Shaping a nanobody against a Wallemia COX assembly protein

The surface this nanobody covers on the COX assembly mitochondrial protein from Wallemia is largely helical, with leucine, valine and phenylalanine side chains lying among polar and charged ones. All structures and outcomes here are computed, so experiments could tell a different story.

The target sequence is: MRILSRREDEEIVKQHKQLGLQHCHHLVQQFAECTTNRTISVLWACRKPHKELNSCLAQFNSEEALDAAKEEYLKKRDF

The starting nanobody is: QVQLVESGGGLVQAGGSLRLSCAASGRTYSVNTMGWFRRAPGKEREFVATIIFLLDMTFYTDSVKGRFTISRDHAKNTVSLQMNSLRPEDTAVYYCAAGLRFLSLGPEEEYDYWGQGTRVTVSA

Structure prediction before any mutation:
């Protein structure tokens, strides 16, 4: 029976999010630079880097991407 | 499926402090951002503060910056809002919100789950 524990599931999601941060690193830097010394003006002044970063990271948060990561984990654990 | 429960609201005198807490349960590891909104009587709900988990970044609306602090207790899946130097204009129902996208900022549509609200009343 191929079941992930809650802890295994959480760890896979965490690792996958970290891969996303590494892949999108330059956009993280652009967003961080834009938000420096800003408060609510971030909403419009940083709208473009916000959207670009979210779009880049979304590739790593789709149900499809997470399911693939979980399947890879299960293959390793069960072999 | 995430459930949010706010606590810590109440009555406080102007200049006082109050600490709100939001406990998240369910699939909490899927939550990437949490924030606070408030609705004063007769007004639309407005953004107060947000914390972006993965970047460890916080953002505040101008009227609360320097007085309110949003923080996260990762071990307890809890986000808190420390409210200092309270003013009567801070009187509102405060709502906790959680977002599944990596970065949710001020717009309400960027948040996927909402708590029931906790009332804060600041008397003169």
């Amino acid at each position: 029976m191929r079941i992930l524990s809650r802890r295994e599931d959480e760890e896979i999601v965490k690792q996958h999010k970290q891969l996303g941060l590494q892949h999108c690193h330059h956009l993280v830097q652009q967003f961080a630079e834009c938000t420096t010394n800003r408060t609510i003006s971030v909403l419009w002044a940083c709208r473009k880097p916000h959207k670009e970063l979210n779009s880049c990271l979304a590739q790593f948060n789709s149900e499809e991407a997470l399911d693939a990561a979980k399947e890879e984990y299960l293959k390793k654990r069960d072999f | 499926q995430v459930q949010l429960v706010e606590s810590g609201g109440g009555l406080v005198q102007a200049g006082g402090s109050l600490r709100l807490s939001c406990a998240a349960s369910g699939r909490t590891y899927s939550v990437n951002t949490m924030g606070w909104f408030r609705r004063a009587p007769g007004k639309e709900r407005e953004f107060v503060a947000t914390i972006i988990f993965l970047l460890d970044m916080t953002f505040y609306t101008d009227s609360v910056k320097g007085r309110f602090t949003i923080s996260r207790d990762h071990a307890k899946n809890t986000v808190s809002l420390q409210m200092n130097s309270l003013r009567p204009e801070d009187t509102a129902v405060y709502y906790c919100a959680a977002g599944l996208r990596f970065l949710s900022l001020g717009p309400e549509e960027e948040y996927d789950y909402w708590g029931q609200g906790t009332r804060v009343t600041v008397s003169a």

Numbering runs sequentially along each chain and follows no antibody scheme. Mutations are always in the binder. Each mutant is built on and compared with the best design so far, the incumbent.

The first mutant is Met57Phe/Leu100Val. In CDR2, Met57 rests against target Phe31 and Thr35, while in CDR3 the backbone of Leu100 hydrogen-bonds to target Asn61. Predicted binding is about the same, so the starting design stays. Phe57 keeps only Thr35, and Val100 hardly reaches Asn61. New contacts elsewhere, including binder Phe59 with target Ile40 and Leu43, may offset the losses.

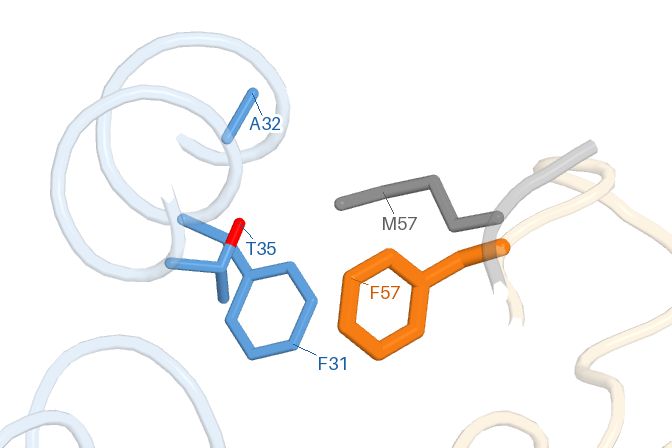
Met57Phe beside target Phe31, Ala32 and Thr35, with the old side chain in gray, the new one in orange and target residues in blue. The close-ups each come from a single predicted structure, whose polar contacts are dashed; the description keeps to bonds found in a majority of the models.

Met57Arg/Leu103Ile/Gly106His changes that methionine along with two CDR3 residues. Leu103 sits among target Phe31, His50, Leu53 and Asn54, and Gly106 grazes target Leu43. This mutant is predicted to bind better and becomes the incumbent. Arg57 hydrogen-bonds to Thr35, plausibly a good use of that target hydroxyl. Ile103 keeps the leucine's packing and backbone hydrogen bonds to His50 and Asn54, and His106 only brushes Leu43. This comparison alone cannot divide the credit.

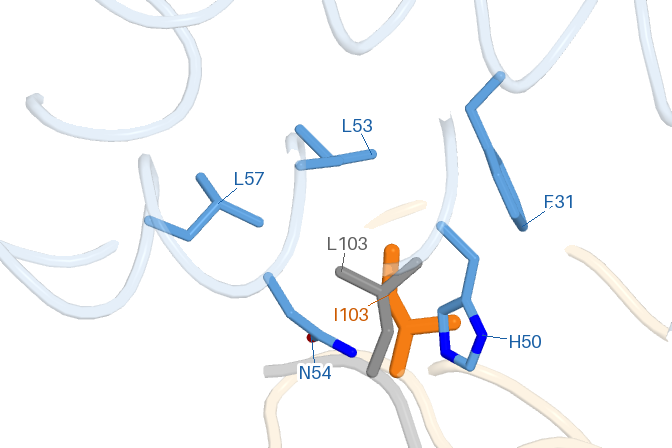
Leu103Ile among target Phe31, His50, Leu53, Asn54 and Leu57.

Next comes Gly26Asp/Phe102Val/Glu110Gln. The Gly26 backbone bonds to target Arg6, Phe102 lies across target Lys17, Leu57, Ala58 and Asn61, and Glu110 skims target His50. The combination underperforms in silico. Asp26 has no stable partner, Val102 contacts only Asn54, and Gln110 remains peripheral. Either the lost backbone bond or the altered CDR3 packing could be responsible.

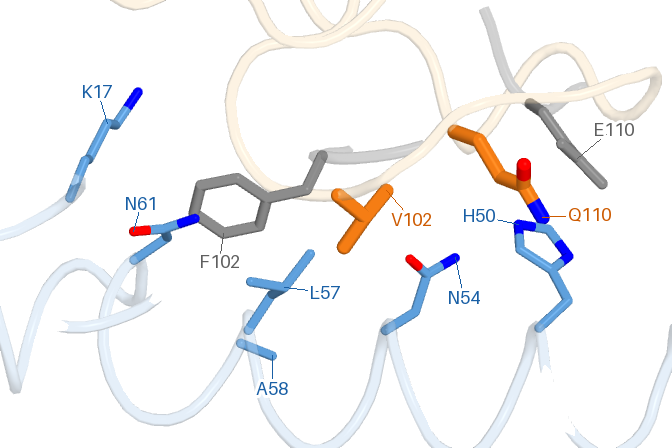
Phe102Val and Glu110Gln with target Lys17, His50, Asn54, Leu57 and Asn61.

In Val31Phe/Phe102Val/Ile103Tyr, the residues replaced are Val31, at the fringe of target Lys17, and the CDR3 pair covering target Leu57, Phe31 and their neighbours. Binding is predicted to be far weaker. No reliable bound arrangement emerges, so there are no new contacts to interpret. Tyrosine may be too bulky for the isoleucine's site, but that is a guess.

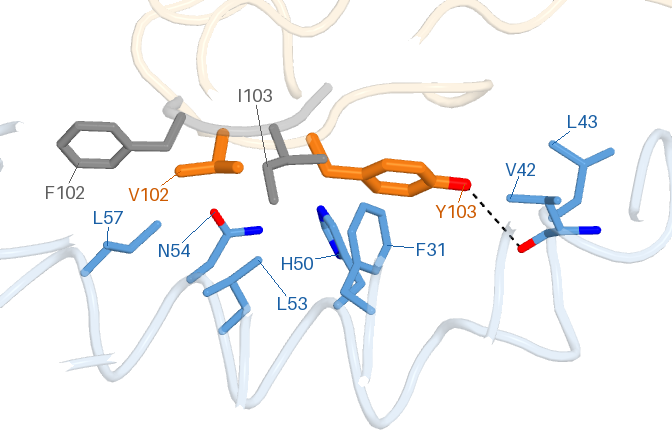
Ile103Tyr and Phe102Val near target Phe31, His50, Leu53 and Leu57.

Leu55Val/Pro107Val alters a CDR2 leucine touching target Val28 and Phe31 and a CDR3 proline touching target Leu43. The pair is predicted to weaken binding. Val55 scarcely reaches the leucine's partners, and Val107 makes no lasting contact. Valine is probably too short at 55, and removing the proline may also loosen CDR3.

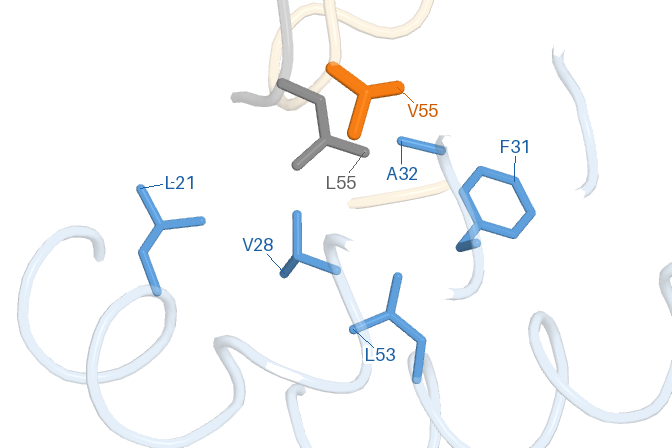
Leu55Val with target Leu21, Val28, Phe31, Ala32 and Leu53.

Tyr29Glu/Leu55Trp/Phe59Ser spans two loops. In CDR1, Tyr29 lies against target Glu10 and Val13, its backbone bonded to Lys17. Leu55 meets target Val28 and Phe31, and Phe59 covers Phe31 and Thr35. The mutant underperforms by a wide margin in silico, and the binder shifts on the target. Glu29 gains a salt bridge to target Lys70, but Trp55 merely grazes Val28 and Ser59 loses contact. The new charge pairing apparently cannot replace hydrophobic packing around Phe31.

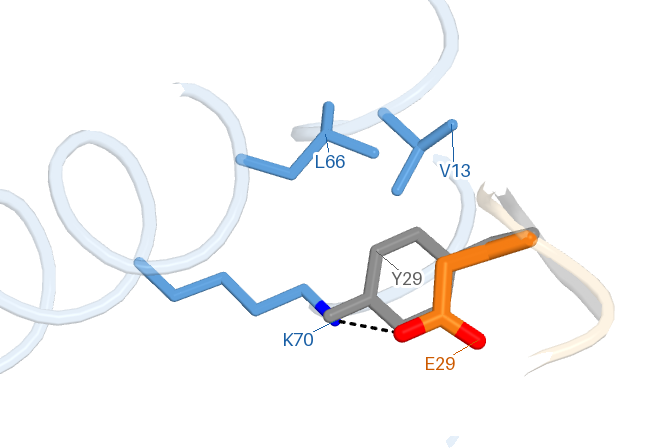
Tyr29Glu near target Val13, Leu66 and Lys70, with the old binder overlaid on the new pose.

Arg101Lys exchanges a CDR3 residue that only brushes target Asn54. The prediction is essentially unchanged, and the incumbent stays. Lys101 has no steady partner, suggesting that a swap preserving the charge matters little at this marginal position.

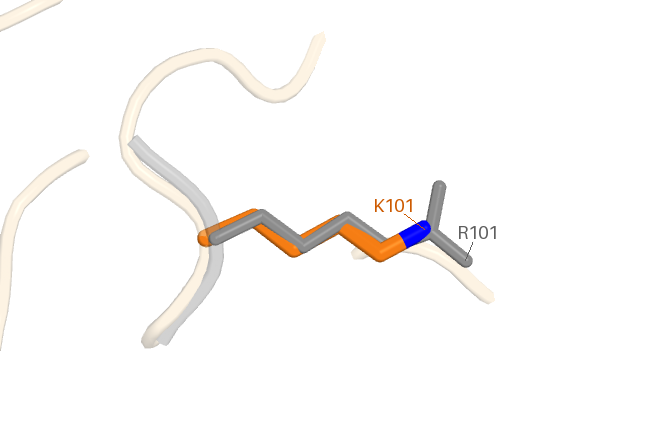
Arg101Lys, with no target residue close enough to be drawn.

His106Gly restores the starting residue where the histidine lightly touches target Leu43. The reversion is predicted to bind worse. Glycine touches Leu43 just as lightly, so the contacts do not explain the result, although extra loop flexibility might. Because this mutation stands alone, it does show that His106 contributes to the incumbent's predicted binding.

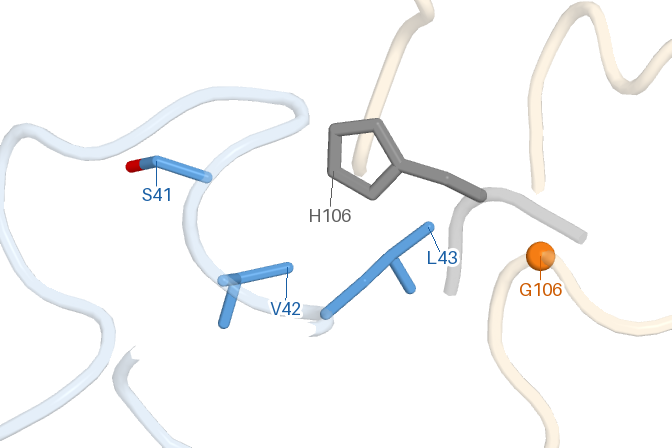
His106Gly beside target Ser41, Val42 and Leu43.

Arg57Lys/Phe102Tyr/Pro107Thr replaces the arginine bonded to target Thr35, the phenylalanine spanning target Lys17, Leu57, Ala58 and Asn61, and the proline on target Leu43. Weaker binding is predicted. Lys57 loses the hydrogen bond, Tyr102 keeps all but Ala58, and Thr107 leaves Leu43. Positive charge alone may not substitute for arginine's reach and bonding geometry, though the other mutations could equally carry the cost.

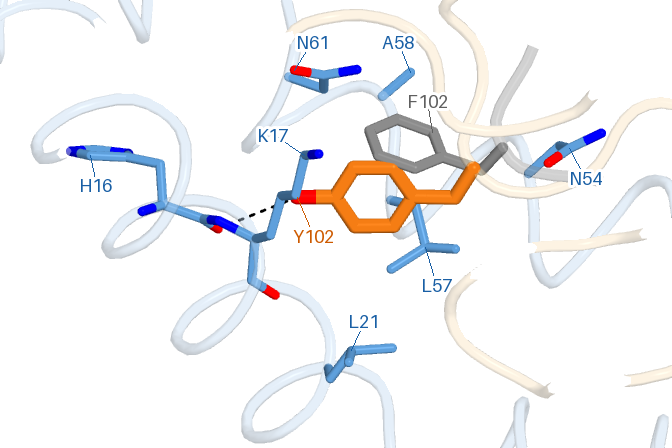
Phe102Tyr among target Lys17, Leu21, Leu57, Ala58 and Asn61.

With Asn32Asp/Arg57Glu/Ser104Tyr, the mutations fall on the hydrogen-bond partners of target Lys17 and Thr35, respectively, and on a serine with no stable contact. This mutant is predicted to bind far worse, and it cannot be placed on the target with confidence. The added negative charge or the bulk at 104 might be at fault, but there are no contacts to settle it.

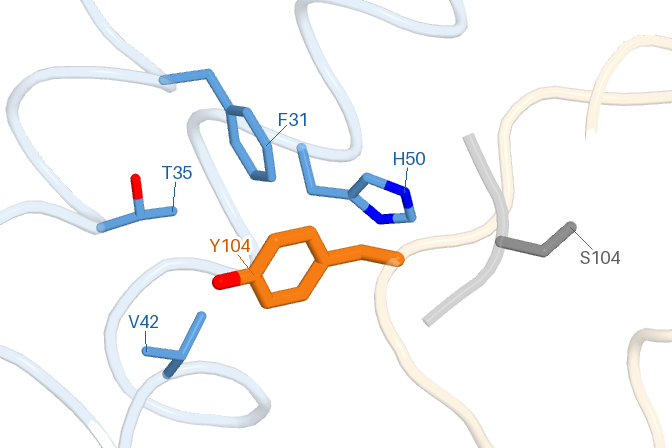
Ser104Tyr with target Phe31, Thr35, Val42 and His50.

Tyr29Phe/Leu105Ile/Pro107Ala involves the tyrosine on target Glu10 and Val13, a leucine on target His50 and the proline on target Leu43. In silico, it underperforms the incumbent. Phe29 preserves the tyrosine's contacts and Ile105 adds target Phe31, whereas Ala107 loses Leu43. Suspicion falls on the proline's removal, since valine and threonine lose that contact too, but none of these replacements is tested alone.

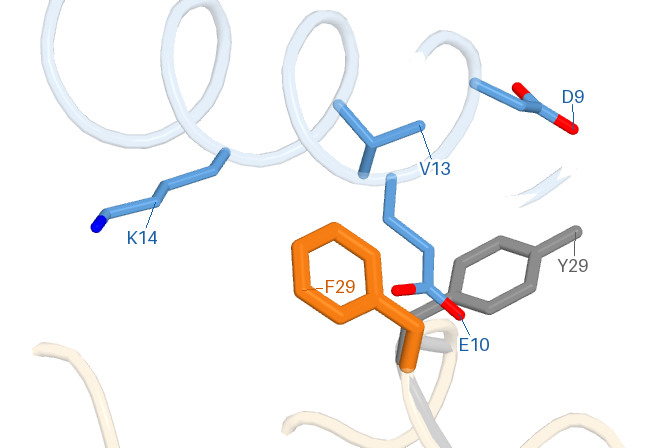
Tyr29Phe beside target Asp9, Glu10, Val13 and Lys14.

Tyr29His/Ile103Pro pairs the same tyrosine with the isoleucine lodged among target Phe31, His50, Leu53 and Asn54. Together the mutations are predicted to weaken binding. His29 retains the old contacts, while Pro103 gives up Phe31 and Asn54, including the backbone bond to the latter. That fits proline's chemistry, since it has no amide hydrogen to donate and its ring offers less reach.

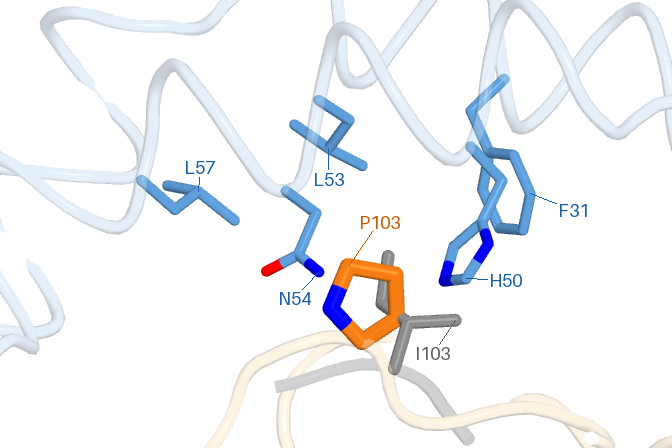
Ile103Pro among target Phe31, His50, Leu53 and Asn54.

Tyr29Val changes only the residue lying against target Glu10 and Val13. It outperforms the incumbent in silico and takes its place. Val29 keeps that packing and the backbone bond to Lys17, so these contacts need no aromatic ring. Nearby, binder Arg27 gains a salt bridge to target Asp9 but also approaches the like-charged target Lys70. The smaller side chain may let CDR1 settle more favorably.

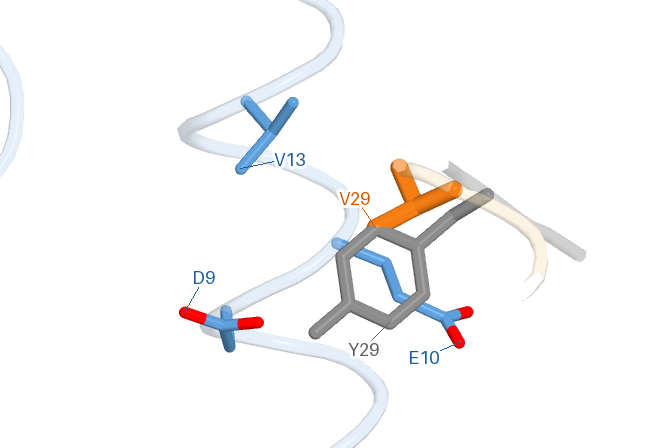
Tyr29Val next to target Asp9, Glu10 and Val13.

Leu54Ile/Leu55Val/Arg101Asn follows. Leu54 contacts target Lys17, Leu21 and Leu57, Leu55 contacts target Val28 and Phe31, and Arg101 skims target Asn54. The result is predicted to bind much more weakly. Ile54 retains only Leu21, Val55 only Phe31, and Asn101 nothing steady. Binder Arg57 also loses its bond to Thr35, and Phe59 comes off Phe31. Adjacent side chains that branch close to the backbone may unseat CDR2 as a whole.

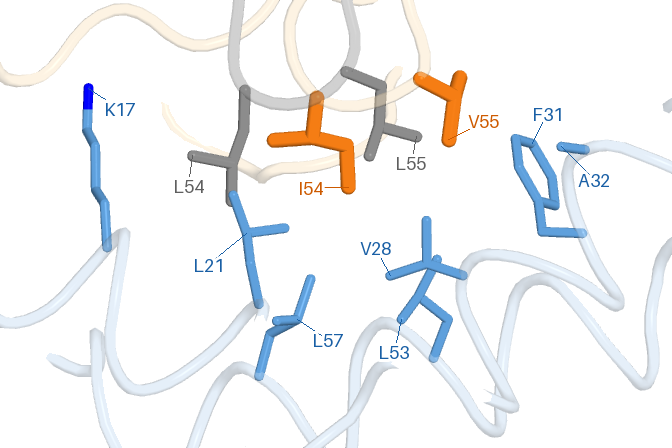
Leu55Val and Leu54Ile with target Lys17, Leu21, Val28, Phe31 and Leu57.

Val29Tyr/Phe102Ala returns tyrosine to the position on target Glu10 and Val13 and removes the ring lying across target Lys17, Leu57, Ala58 and Asn61. The mutant is predicted to bind more tightly and becomes the incumbent. Ala102 touches only Leu57. Tyr29 now rests against target Val13, Glu63 and Leu66 and hydrogen-bonds to Glu63 and Asp67, while binder Arg27 trades Asp9 for salt bridges to those same acids and moves clear of Lys70. Since valine beats tyrosine when Phe102 is present, the smaller alanine may be what lets CDR1 reach this acidic patch.

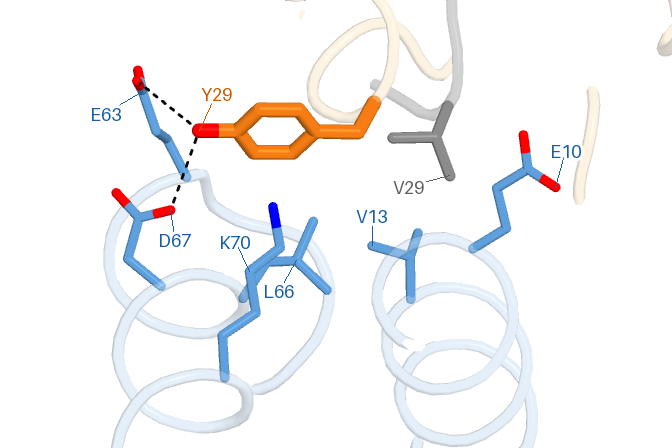
Val29Tyr with target Glu10, Val13, Glu63, Leu66, Asp67 and Lys70.

Val31Ile enlarges a CDR1 residue at the edge of target Lys17. Computed binding stays about level, and the mutation is not kept. Ile31 makes the same glancing contact, so the extra carbon seems to find nothing useful.

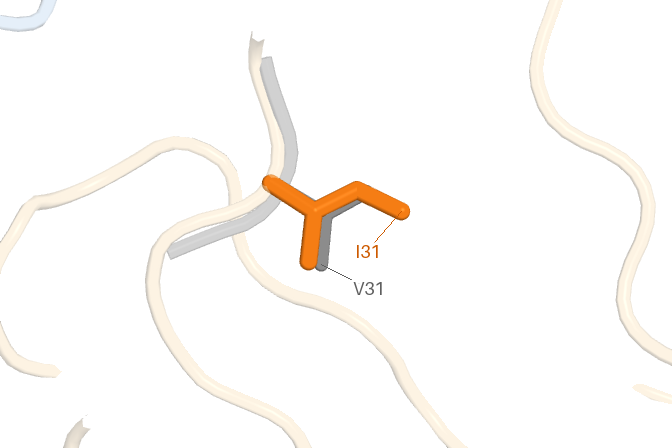
Val31Ile, with no target residue near enough to appear.

Arg57Leu/Ile103Leu/Leu105Met replaces the arginine bonded to target Thr35, the isoleucine on target Phe31, His50 and Leu53, and the leucine on target Leu43 and His50. It is predicted to bind worse. Leu57 of the binder meets Phe31 but loses the hydrogen bond, Leu103 adds packing against Asn54, and Met105 exchanges Leu43 for Phe31 and Val42. More hydrophobic contact around Phe31 apparently fails to repay what is lost at Thr35 and Leu43.

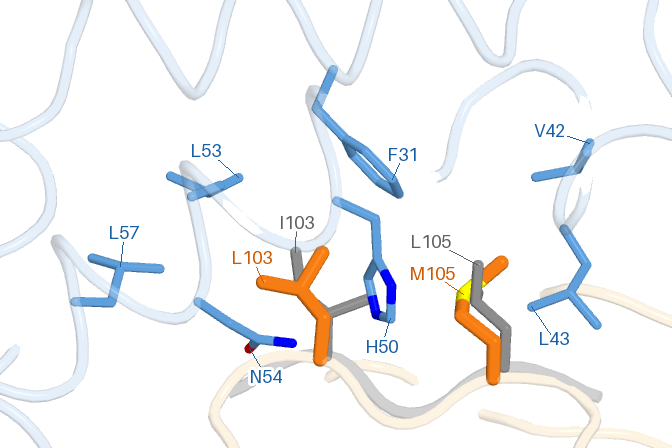
Ile103Leu and Leu105Met among target Phe31, Val42, Leu43, His50 and Asn54.

The best design overall is therefore Met57Arg/Phe102Ala/Leu103Ile/Gly106His, with position 29 back at its original tyrosine. It is predicted to bind far better than the starting nanobody, with moderate confidence in the modelled interface.

Its sequence is: QVQLVESGGGLVQAGGSLRLSCAASGRTYSVNTMGWFRRAPGKEREFVATIIFLLDRTFYTDSVKGRFTISRDHAKNTVSLQMNSLRPEDTAVYYCAAGLRAISLHPEEEYDYWGQGTRVTVSA

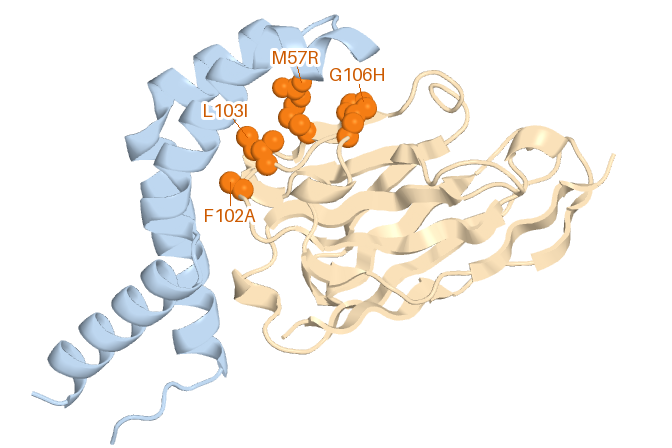
The whole final complex, with the target in pale blue, the binder in pale orange and side chains that differ from the start as orange spheres.

Against this target, the predictions favor well-fitted hydrophobic side chains around target Phe31. Binder Leu55, Phe59 and Ile103 meet it directly, with Ile103 also offering backbone hydrogen bonds to target His50 and Asn54. On the flanks, binder Leu54 covers target Lys17 and Leu21, and binder Leu105, His106 and Pro107 gather at target Leu43. Of these choices, only histidine over glycine at 106 is tested in isolation.

Around that core, the predictions favor specific polar partners: binder Arg57 for target Thr35, Asn32 for target Lys17, and Arg27 and Tyr29 for target Glu63 and Asp67. That last arrangement appears with a small alanine at 102, so binder positions 29 and 102 are best considered together. Conservative swaps at binder positions 31 and 101 make little difference. The changes to avoid, with the caveat that all come from combined mutations, are shorter or differently branched residues at 54 and 55, tryptophan at 55, serine at 59, proline or tyrosine at 103, acidic residues at 32 and 57, and the loss of Arg57 or Pro107.